# Nanobody substitutions against a Myxococcales metallo-beta-lactamase domain protein

The target is a metallo-beta-lactamase domain-containing protein from Myxococcales: MSGAKVKAPRKGFSEWTVVGEPSLDRVGHRLWLIKGYVPGMQLGRWMAVARREDGSLVIHNPVALPEAEMSCIDEWGPVGVIVVPNRFHRLDAAPFHQRYPKAKVVCPAGARAKVEEVVPVDLVYGELEADAVVSLRHVAGLDDSEGVMTVHDEDGTTLVLNDLLFNMEHGKGLAGLVFRVLGSTGGPRVTRLFKMLALKDKTALREALRSLADTEDLVRVVPGHGRIIDEDPAGTLRAVAERL

The starting nanobody, numbered sequentially along its chain: QVQLQESGGGLVAAGGSLRLSCAASGNTDGIVIMGWYRQAPGKERELVASIFFSGIAIYADSVKGRFTISRDNAKNTVYLAMASLKPEDTAVYYCAAGDADDYERILALVDPYAYWGQGTQVTVSS

Here is the predicted structure of the unmutated complex.
Amino acid sequence: MSGAKVKAPRKGFSEWTVVGEPSLDRVGHRLWLIKGYVPGMQLGRWMAVARREDGSLVIHNPVALPEAEMSCIDEWGPVGVIVVPNRFHRLDAAPFHQRYPKAKVVCPAGARAKVEEVVPVDLVYGELEADAVVSLRHVAGLDDSEGVMTVHDEDGTTLVLNDLLFNMEHGKGLAGLVFRVLGSTGGPRVTRLFKMLALKDKTALREALRSLADTEDLVRVVPGHGRIIDEDPAGTLRAVAERL
Amino acid sequence: QVQLQESGGGLVAAGGSLRLSCAASGNTDGIVIMGWYRQAPGKERELVASIFFSGIAIYADSVKGRFTISRDNAKNTVYLAMASLKPEDTAVYYCAAGDADDYERILALVDPYAYWGQGTQVTVSS
């Protein structure tokens, strides 16, 4: 199972399953990013681990790691919150709930029914009390299907998004063609597939993206898939809003 | 809980035309993509064409310009119009449908289809 091609189960994994060779990057005092992989694909995914002011951890979009790396997370602080950031990204939710049974499971309100197919949900976005470091809120225009985790750190503020934002380059072959037709590659964007599945009010989403671009001290945006946006993140979000 | 029923296969002379149909029934509300695959004897199953509920279509290079996929959302039916048929198009053609719950699989076309039809034979004689 470890390192082999693993087929994505339809309702997520029932046991701890490490896909590919995920890597951990300690990008700040309060934020670690993990690049993981989608089963059976070369498509990356991001887990974010943020440490709140009280020392507890918020795990956004869980990705199972080997025990050595999970031990690093456990030593960093107690896991208090597991965020399943939309209805699609449920792969590791159940294994993380089993590992951290005292952690609250949080998801967007519009994702609750689908996430509850695999784990109990304790709270939705907006119900989790923010502290000076971490907040979770819905992004307008999506019928509460996705949101943003905001992390304030010493180096500045990071916005952690999910499928709302891709930042992938064009690939080759049939998969690359499919991604191009779906508008999933070619730099930072809201994909055509995401628009088809989640977008309810384009004007509201455009204004929400512009508001995110106005985030004070913005240094980083984490997309659902693709490269981290750390060169002119505000300008990038404004360009995405205009092309919407 | 989705069932797919293909029709329209048969024997046709080279250069001829056929039109395949695939009707979806059951709990179809989550279906976001439908498509056609084919498998010739001794070969792997390969994509022919797919169409999203939005109307966006994807074709394999080998059939571009000759085949057209279309969708009638009211009937939950997808069609494959095949023209200028060649003996190399001889295969069993399978209808497939993908659910929105398989979003990541759809993104990469890695096992994107939860539902498959029984297949319909297309034979193109020289």
């Amino acid at each position: 199972m470890s390192g082999a091609k693993v087929k994505a189960p339809r309702k997520g994994f029932s046991e701890w399953t490490v896909v590919g060779e995920p890597s951990l990057d300690r990008v700040g005092h309060r934020l670690w990013l993990i690049k993981g992989y989608v089963p059976g694909m070369q498509l990356g995914r991001w887990m974010a681990v943020a440490r709140r002011e009280d020392g507890s951890l918020v795990i956004h979009n869980p990705v199972a790691l080997p025990e050595a790396e999970m031990s690093c997370i456990d030593e960093w602080g107690p896991v208090g919150v597991i965020v399943v950031p939309n209805r699609f990204h449920r792969l590791d939710a159940a294994p993380f709930h089993q590992r951290y049974p005292k952690a609250k499971v949080v998801c967007p309100a519009g994702a609750r029914a689908k996430v509850e197919e695999v784990v109990p949900v304790d709270l939705v976005y907006g119900e989790l009390e923010a502290d000076a470091v971490v907040s979770l809120r819905h992004v307008a225009g999506l019928d509460d299907s996705e949101g943003v985790m905001t992390v304030h750190d010493e180096d500045g503020t990071t916005l952690v998004l999910n499928d709302l934002l891709f930042n992938m380059e064009h690939g080759k072959g049939l998969a690359g063609l499919v991604f191009r037709v779906l508008g999933s590659t070619g730099g930072p964007r809201v994909t055509r597939l995401f628009k088809m599945l989640a977008l309810k009010d384009k004007t509201a989403l455009r204004e929400a993206l512009r508001s995110l671009a106005d985030t004070e001290d913005l240094v980083r945006v984490v997309p659902g898939h693709g490269r981290i946006i750390d060169e002119d993140p505000a300008g990038t979000l404004r360009a995405v809003a205009e092309r919407l | 809980q989705v069932q797919l029923q293909e029709s329209g296969g048969g024997l046709v002379a080279a250069g001829g035309s056929l039109r395949l149909s695939c009707a979806a029934s059951g709990n179809t509300d989550g279906i976001v993509i439908m498509g056609w695959y084919r498998q010739a004897p001794g070969k792997e199953r390969e994509l022919v064409a797919s169409i999203f509920f939005s109307g966006i279509a994807i074709y394999a290079d080998s059939v571009k310009g000759r085949f057209t996929i279309s969708r009638d959302n009211a009937k939950n039916t997808v069609y494959l119009a095949m023209a200028s048929l060649k003996p190399e198009d001889t295969a069993v053609y399978y209808c497939a449908a993908g659910d929105a719950d398989d979003y990541e699989r759809i993104l990469a076309l890695v096992d994107p289809y939860a539902y498959w039809g029984q297949g319909t034979q297309v034979t193109v004689s020289s």

All structures and outcomes here are model predictions, and none has been tested experimentally.

## Round 1: D101N + L107N + A108S + D111R

Would this CDR3 variant be predicted to bind less well than the baseline, the starting design?

Yes, less well, and the baseline stays. In the baseline, binder Asp101 and Asp111 form salt bridges with target Lys114 and Lys7. Binder Leu107 sits among target Leu43, Phe166, Phe179 and Leu193, and Ala108 meets target Met41. The variant cannot be placed reliably, so its contacts are unknown. Losing both acids and making the hydrophobic contacts polar could each contribute.

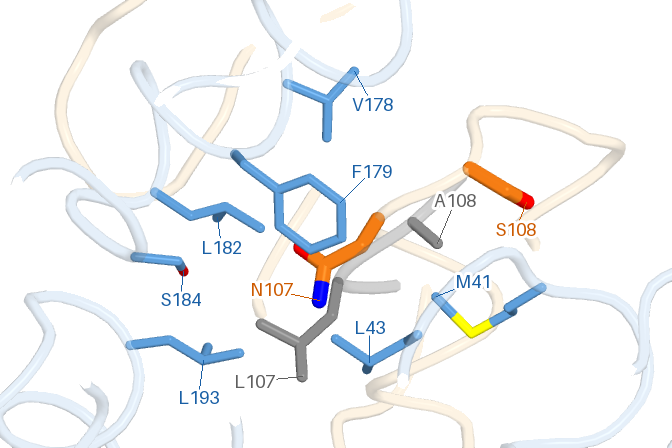
L107N and A108S near target Met41, Leu43, Phe179 and Leu193, with old side chains gray, new ones orange and target residues blue. Only one of the repeated predictions is pictured each time, with dashes for its possible hydrogen bonds; the text counts only contacts that most of the models share.

## Round 2: F53I + S54D

In predicted binding, is this CDR2 variant an improvement or a regression?

Neither; it performs on par, and the baseline is kept. Binder Ile53 only grazes target Met196, where phenylalanine rested, while Asp54 touches that methionine as serine did. Binder Phe52 loses target Leu193. This helical surface seems to tolerate some loosening.

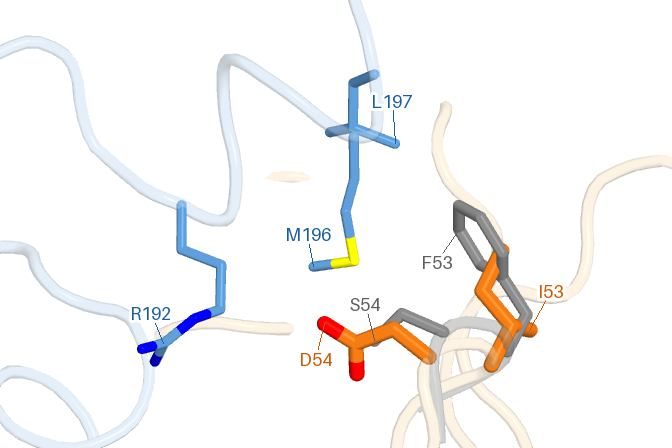
F53I and S54D beside target Arg192, Met196 and Leu197.

## Round 3: S54D + E104F

Does this pair reduce the binder's predicted affinity?

No, it raises it, and both substitutions enter the baseline. In CDR3, Phe104 gives up glutamate's hydrogen bond to target His89, but still touches target Val38 and His89 and adds Leu91. Binder Asp54 stays against target Met196. Binder Tyr103 gains a hydrogen bond to target Asp163, while binder Phe52 and Ile58 lose target Leu193 and Val178, respectively. A ring plausibly suits the largely nonpolar site around position 104 better than a charge, though neither substitution is tried alone.

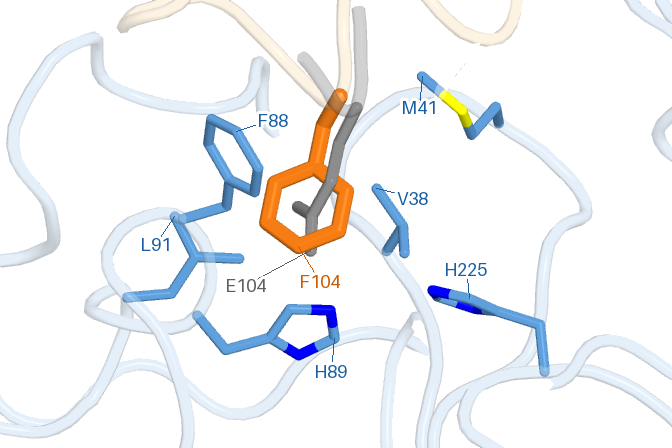
E104F among target Val38, Phe88, His89 and Leu91.

## Round 4: Y103L + Y113I

After these CDR3 substitutions, does predicted binding go down?

Yes, sharply, and both tyrosines stay. Binder Tyr103 lies against target Phe88, Leu193 and Leu197 and hydrogen-bonds to Asp163, whereas binder Tyr113 merely brushes target Arg10. The variant has no dependable modelled position. Leucine lacks both the ring and the hydroxyl, making position 103 the likelier cause, although the pair does not isolate it.

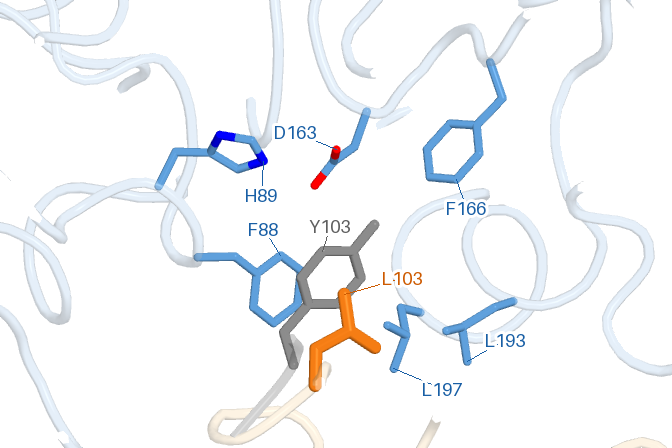
Y103L near target Phe88, Asp163, Leu193 and Leu197.

## Round 5: I56L

Would I56L be expected to bind less well than the baseline?

No, better, and it becomes the baseline. Leu56 in CDR2 rests against target Arg192, as isoleucine did, and binder Leu109 gains target Leu182. Moving the side chain's branch outward may let the binder settle better on these helices, but the contacts explain little.

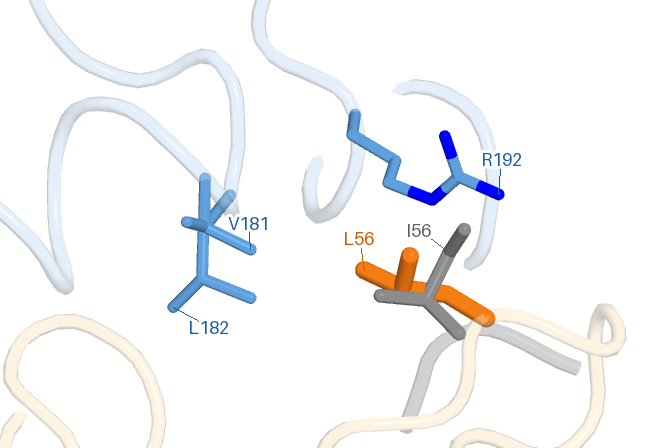
I56L beside target Val181, Leu182 and Arg192.

## Round 6: I106L + A108W

Is this CDR3 variant a predicted improvement or regression?

A large regression, and it is dropped. Binder Trp108 keeps alanine's contacts with target Met41 and Phe179 and adds Leu43 and Met168. Binder Leu106, however, only skims target Leu182 and Leu193, where isoleucine sat against Leu193. The bulky indole may shift the loop, so touching more residues need not mean fitting better.

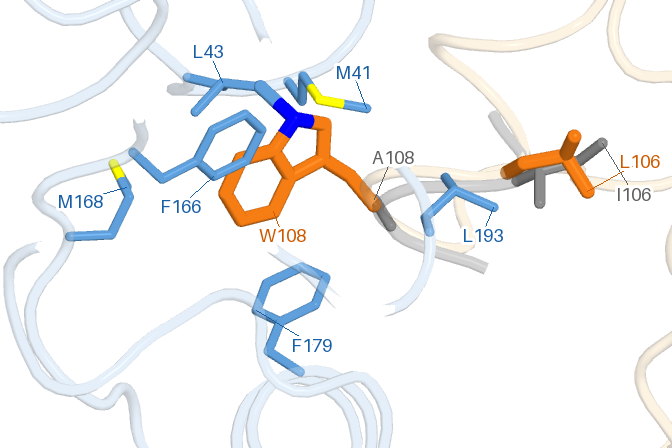
I106L and A108W near target Met41, Leu43, Met168, Phe179 and Leu193.

## Round 7: I33T

Does I33T reduce modelled affinity?

Yes, so isoleucine stays. Neither side chain at this CDR1 position touches the target consistently, and binder Leu56 even gains target Val181. The contacts do not explain the loss; isoleucine may support the nanobody's own loops.

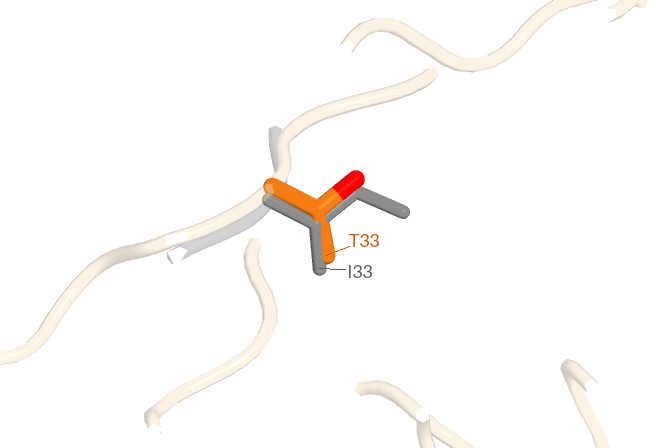
I33T, with no target residue close enough to be drawn.

## Round 8: A100D + L109F

With these CDR3 substitutions, does predicted binding fall?

No, it rises, and both are carried forward. Binder Ala100 hardly reached target Arg87, Phe88 and Leu197, but aspartate forms a salt bridge with Arg87. Binder Phe109 keeps target Val178 and loses Leu182. Binder Asp101 also gains a salt bridge with target Lys11, and binder Leu56 reaches target Val181. Better charge pairing is a reasonable explanation, though Phe109 may share the credit.

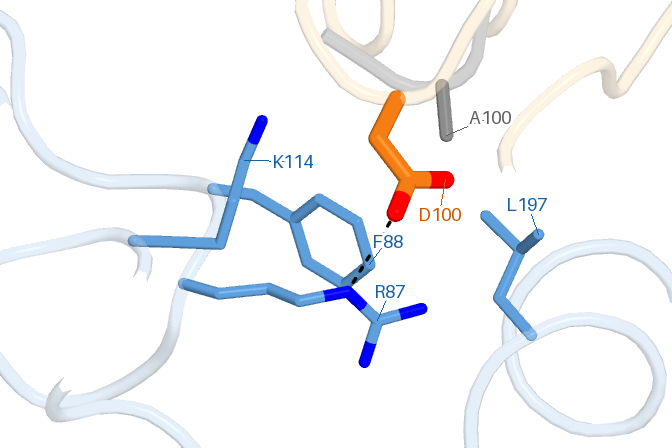
A100D near target Arg87, Phe88, Lys114 and Leu197.

## Round 9: D101A + L107I

Would this CDR3 variant be predicted to bind less well than the baseline?

Yes, far less well, and it is set aside. Binder Ala101 still touches target Arg10 but loses aspartate's salt bridges to Lys11, Arg90 and Lys114. Binder Ile107 keeps target Leu43 and Leu193 but no longer reaches Phe166 or Phe179. Binder Val32, Phe53 and Ile106 lose contacts too. Both charge pairing and pocket filling seem to suffer, and their shares cannot be separated.

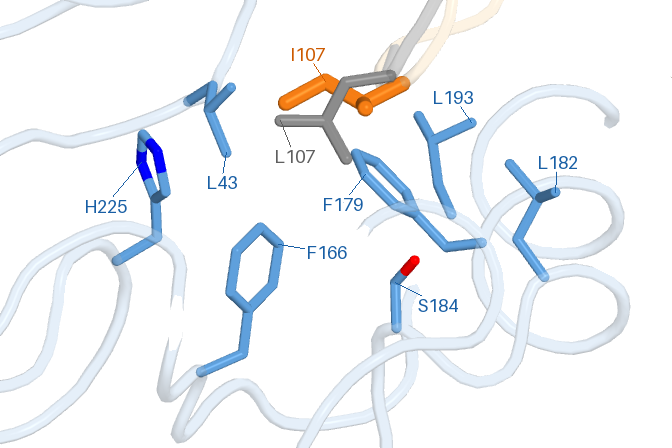
L107I among target Leu43, Phe166, Phe179 and Leu193.

## Round 10: F52L + L107Y

For predicted binding, is this pair an improvement or a regression?

A regression, leaving the baseline unchanged. In CDR2, Leu52 scarcely reaches target Leu182 and Met196, which phenylalanine covered. Binder Tyr107 loses target Leu43 but adds Met41, Leu182 and a hydrogen bond to Ser184, while binder Phe104 loses target Phe88. The new bond apparently cannot offset a thinner contact at 52, an altered pocket fit at 107, or both.

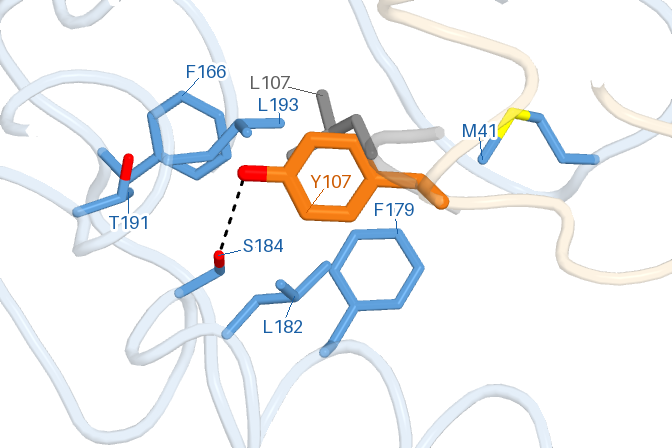
L107Y near target Met41, Phe166, Phe179, Ser184 and Leu193.

## Round 11: V32I + F53K + A57T + A108G

Do these substitutions reduce predicted affinity?

No, they raise it, and all four join the baseline. Binder Ile32 keeps valine's contact with target Leu197, and Lys53 keeps phenylalanine's with target Met196, presumably through its carbon chain. Binder Thr57, like alanine, makes no lasting contact, and Gly108 eases away from target Met41. Binder Asp100, Asp101 and Arg105 gain contacts with target Arg87, Arg10 and Ala8, respectively, while binder Ile106 loses target Leu193. Glycine might let CDR3 settle differently, but no single substitution can be credited.

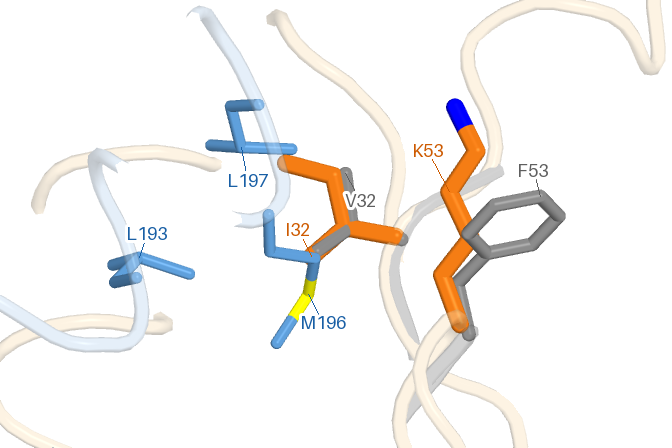
V32I and F53K beside target Leu193, Met196 and Leu197.

## Round 12: D100P

After D100P, does modelled binding go down?

Yes, and aspartate is retained. Proline loses the salt bridge to target Arg87 and only brushes target Phe88 and Leu197. Neighboring binder Asp101 also loses its salt bridge to target Arg10. Despite new contacts on the target's helices, the missing charge, and perhaps a stiffer backbone, appear costly.

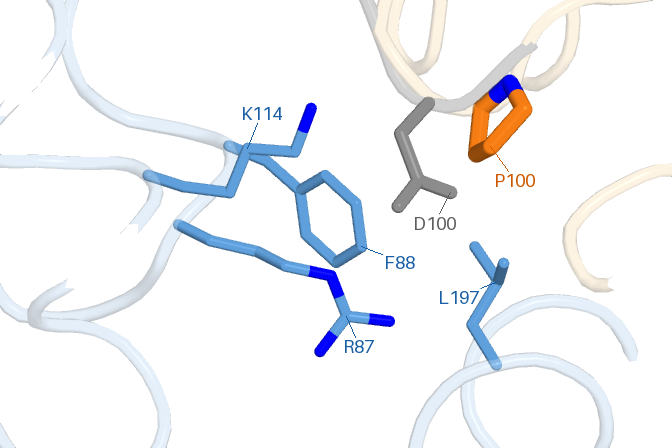
D100P near target Arg87, Phe88, Lys114 and Leu197.

## Round 13: I32V + D100E

Would this variant be expected to bind less well than the baseline?

No, about as well, and the baseline stands. Binder Val32 still meets target Leu197. Binder Glu100 preserves the salt bridge to target Arg87 and the contact with Phe88, although binder Asp101 loses its bridge to target Arg10. Alongside alanine and proline, this suggests that charge matters more than exact length at position 100.

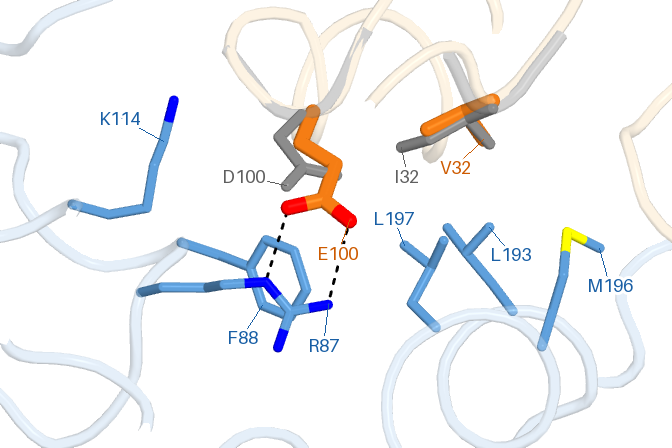
I32V and D100E near target Arg87, Phe88 and Leu197.

## Round 14: D99Y

Is D99Y a predicted improvement or regression?

A regression, so it is not kept. In CDR3, Asp99 forms a salt bridge with target Arg10, which tyrosine hardly touches. Binder Tyr115 moves against that arginine, but binder Asp102 and Asp100 fit less closely against target Arg10 and Arg87, respectively. This basic surface appears to prefer an acid to a neutral ring.

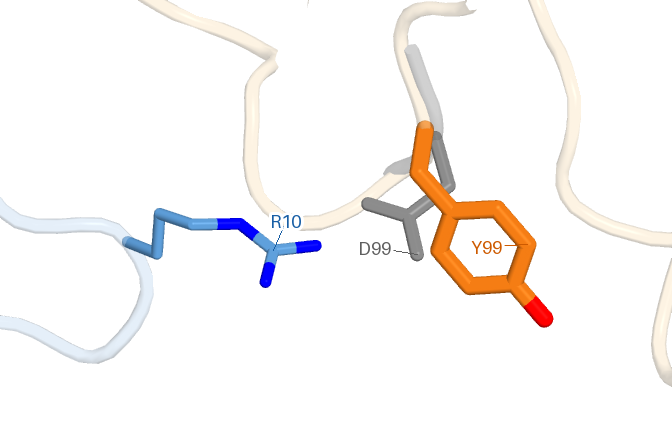
D99Y beside target Arg10.

## Round 15: I32L + F52Y

Does this pair reduce computed affinity?

Yes, and the baseline holds. Binder Leu32 still touches target Leu197, and Tyr52 keeps target Leu182 and Met196, while binder Asp100 sits less snugly against target Arg87. Such similar contacts leave the cause unclear. The added hydroxyl may suit a nonpolar patch poorly, or leucine's shape may fit less well.

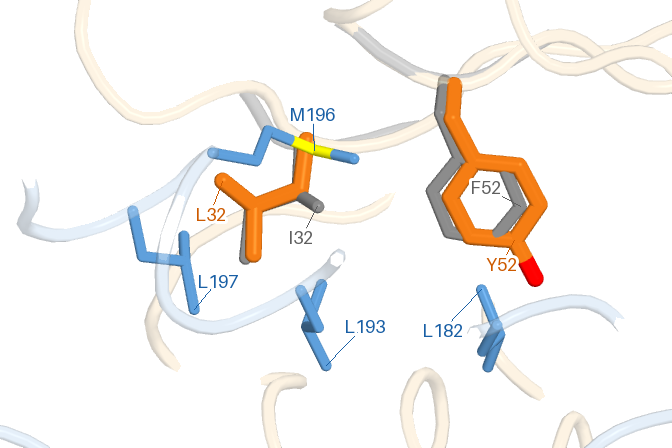
I32L and F52Y near target Leu182, Met196 and Leu197.

## Round 16: I32L + F52L + R105M + G108F

With these substitutions, does predicted binding fall?

Yes, steeply, and none is kept. Binder Leu32 retains target Leu197, but Leu52 again hardly reaches target Leu182 and Met196. In CDR3, Met105 loses arginine's hydrogen bond to the backbone of target Ala8. Binder Phe108 spreads over target Met41, Leu43, Met168 and Phe179, while binder Leu107 loses Leu43 and Phe179. The ring may crowd out its neighbor, though any of the four substitutions could contribute.

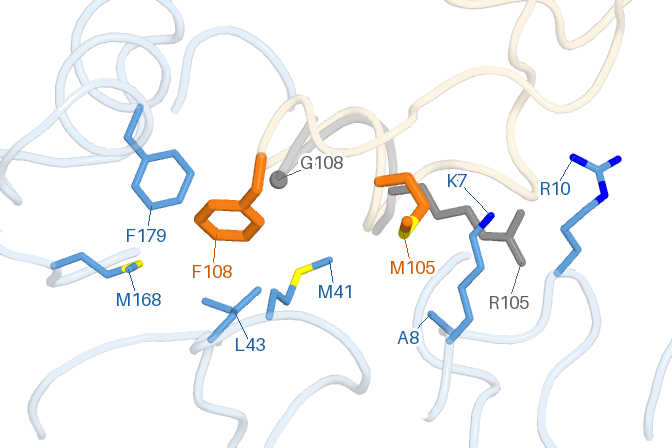
R105M and G108F near target Ala8, Met41, Leu43, Met168 and Phe179.

## Round 17: I32F

Would I32F be predicted to bind less well than the baseline?

Yes, less well, so isoleucine stays. Binder Phe32 keeps target Leu197 and adds Leu193, which binder Phe52 also gains. Meanwhile, binder Leu107 loses target Phe166 and Leu193. The larger CDR1 side chain seems to win its contact at the expense of the CDR3 pocket.

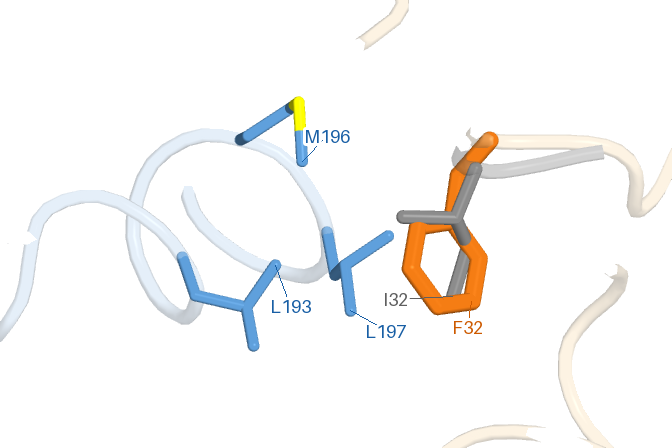
I32F beside target Leu193, Met196 and Leu197.

## The overall best design

The baseline from round 11 is the best design, with a confidently modelled interface and far better predicted binding than the start. It carries V32I + F53K + S54D + I56L + A57T + A100D + E104F + A108G + L109F.

Its sequence: QVQLQESGGGLVAAGGSLRLSCAASGNTDGIIIMGWYRQAPGKERELVASIFKDGLTIYADSVKGRFTISRDNAKNTVYLAMASLKPEDTAVYYCAAGDDDDYFRILGFVDPYAYWGQGTQVTVSS

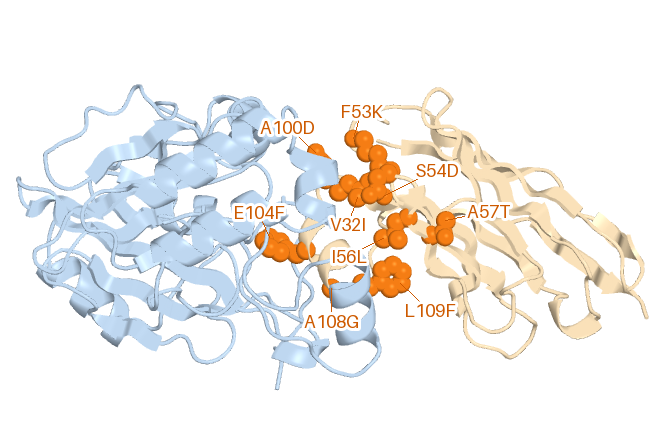
The whole final complex, with the target pale blue, the binder pale orange and side chains that differ from the start as orange spheres.

## What this target wants from a binder

The predictions favor an acidic CDR3 stretch, binder Asp99 to Asp102, facing target Arg10, Lys11, Arg87, Arg90 and Lys114; glutamate also appears to serve at 100. Binder Asp111 pairs with target Lys7, and binder Arg105 bonds to the target's Ala8 backbone.

Beside these charges, they favor well-fitted nonpolar groups. Binder Tyr103 joins ring contacts to a hydrogen bond with target Asp163, Phe104 lies by target Val38 and Leu91, and Leu107 fills the pocket of target Leu43, Phe166, Phe179 and Leu193. On the target's helices, the favored binder residues are isoleucine or valine at 32, phenylalanine at 52 and 109, and leucine at 56. Binder Asp54 pairs with target Arg192, while position 53 seems more tolerant.

The predictions argue against removing the CDR3 acids, putting phenylalanine at binder position 32 or making Ile33 polar. Replacing binder Phe52, Tyr103 or Leu107, or putting a large ring at 108 instead of glycine or alanine, also looks unfavorable, though those substitutions appear only in combinations.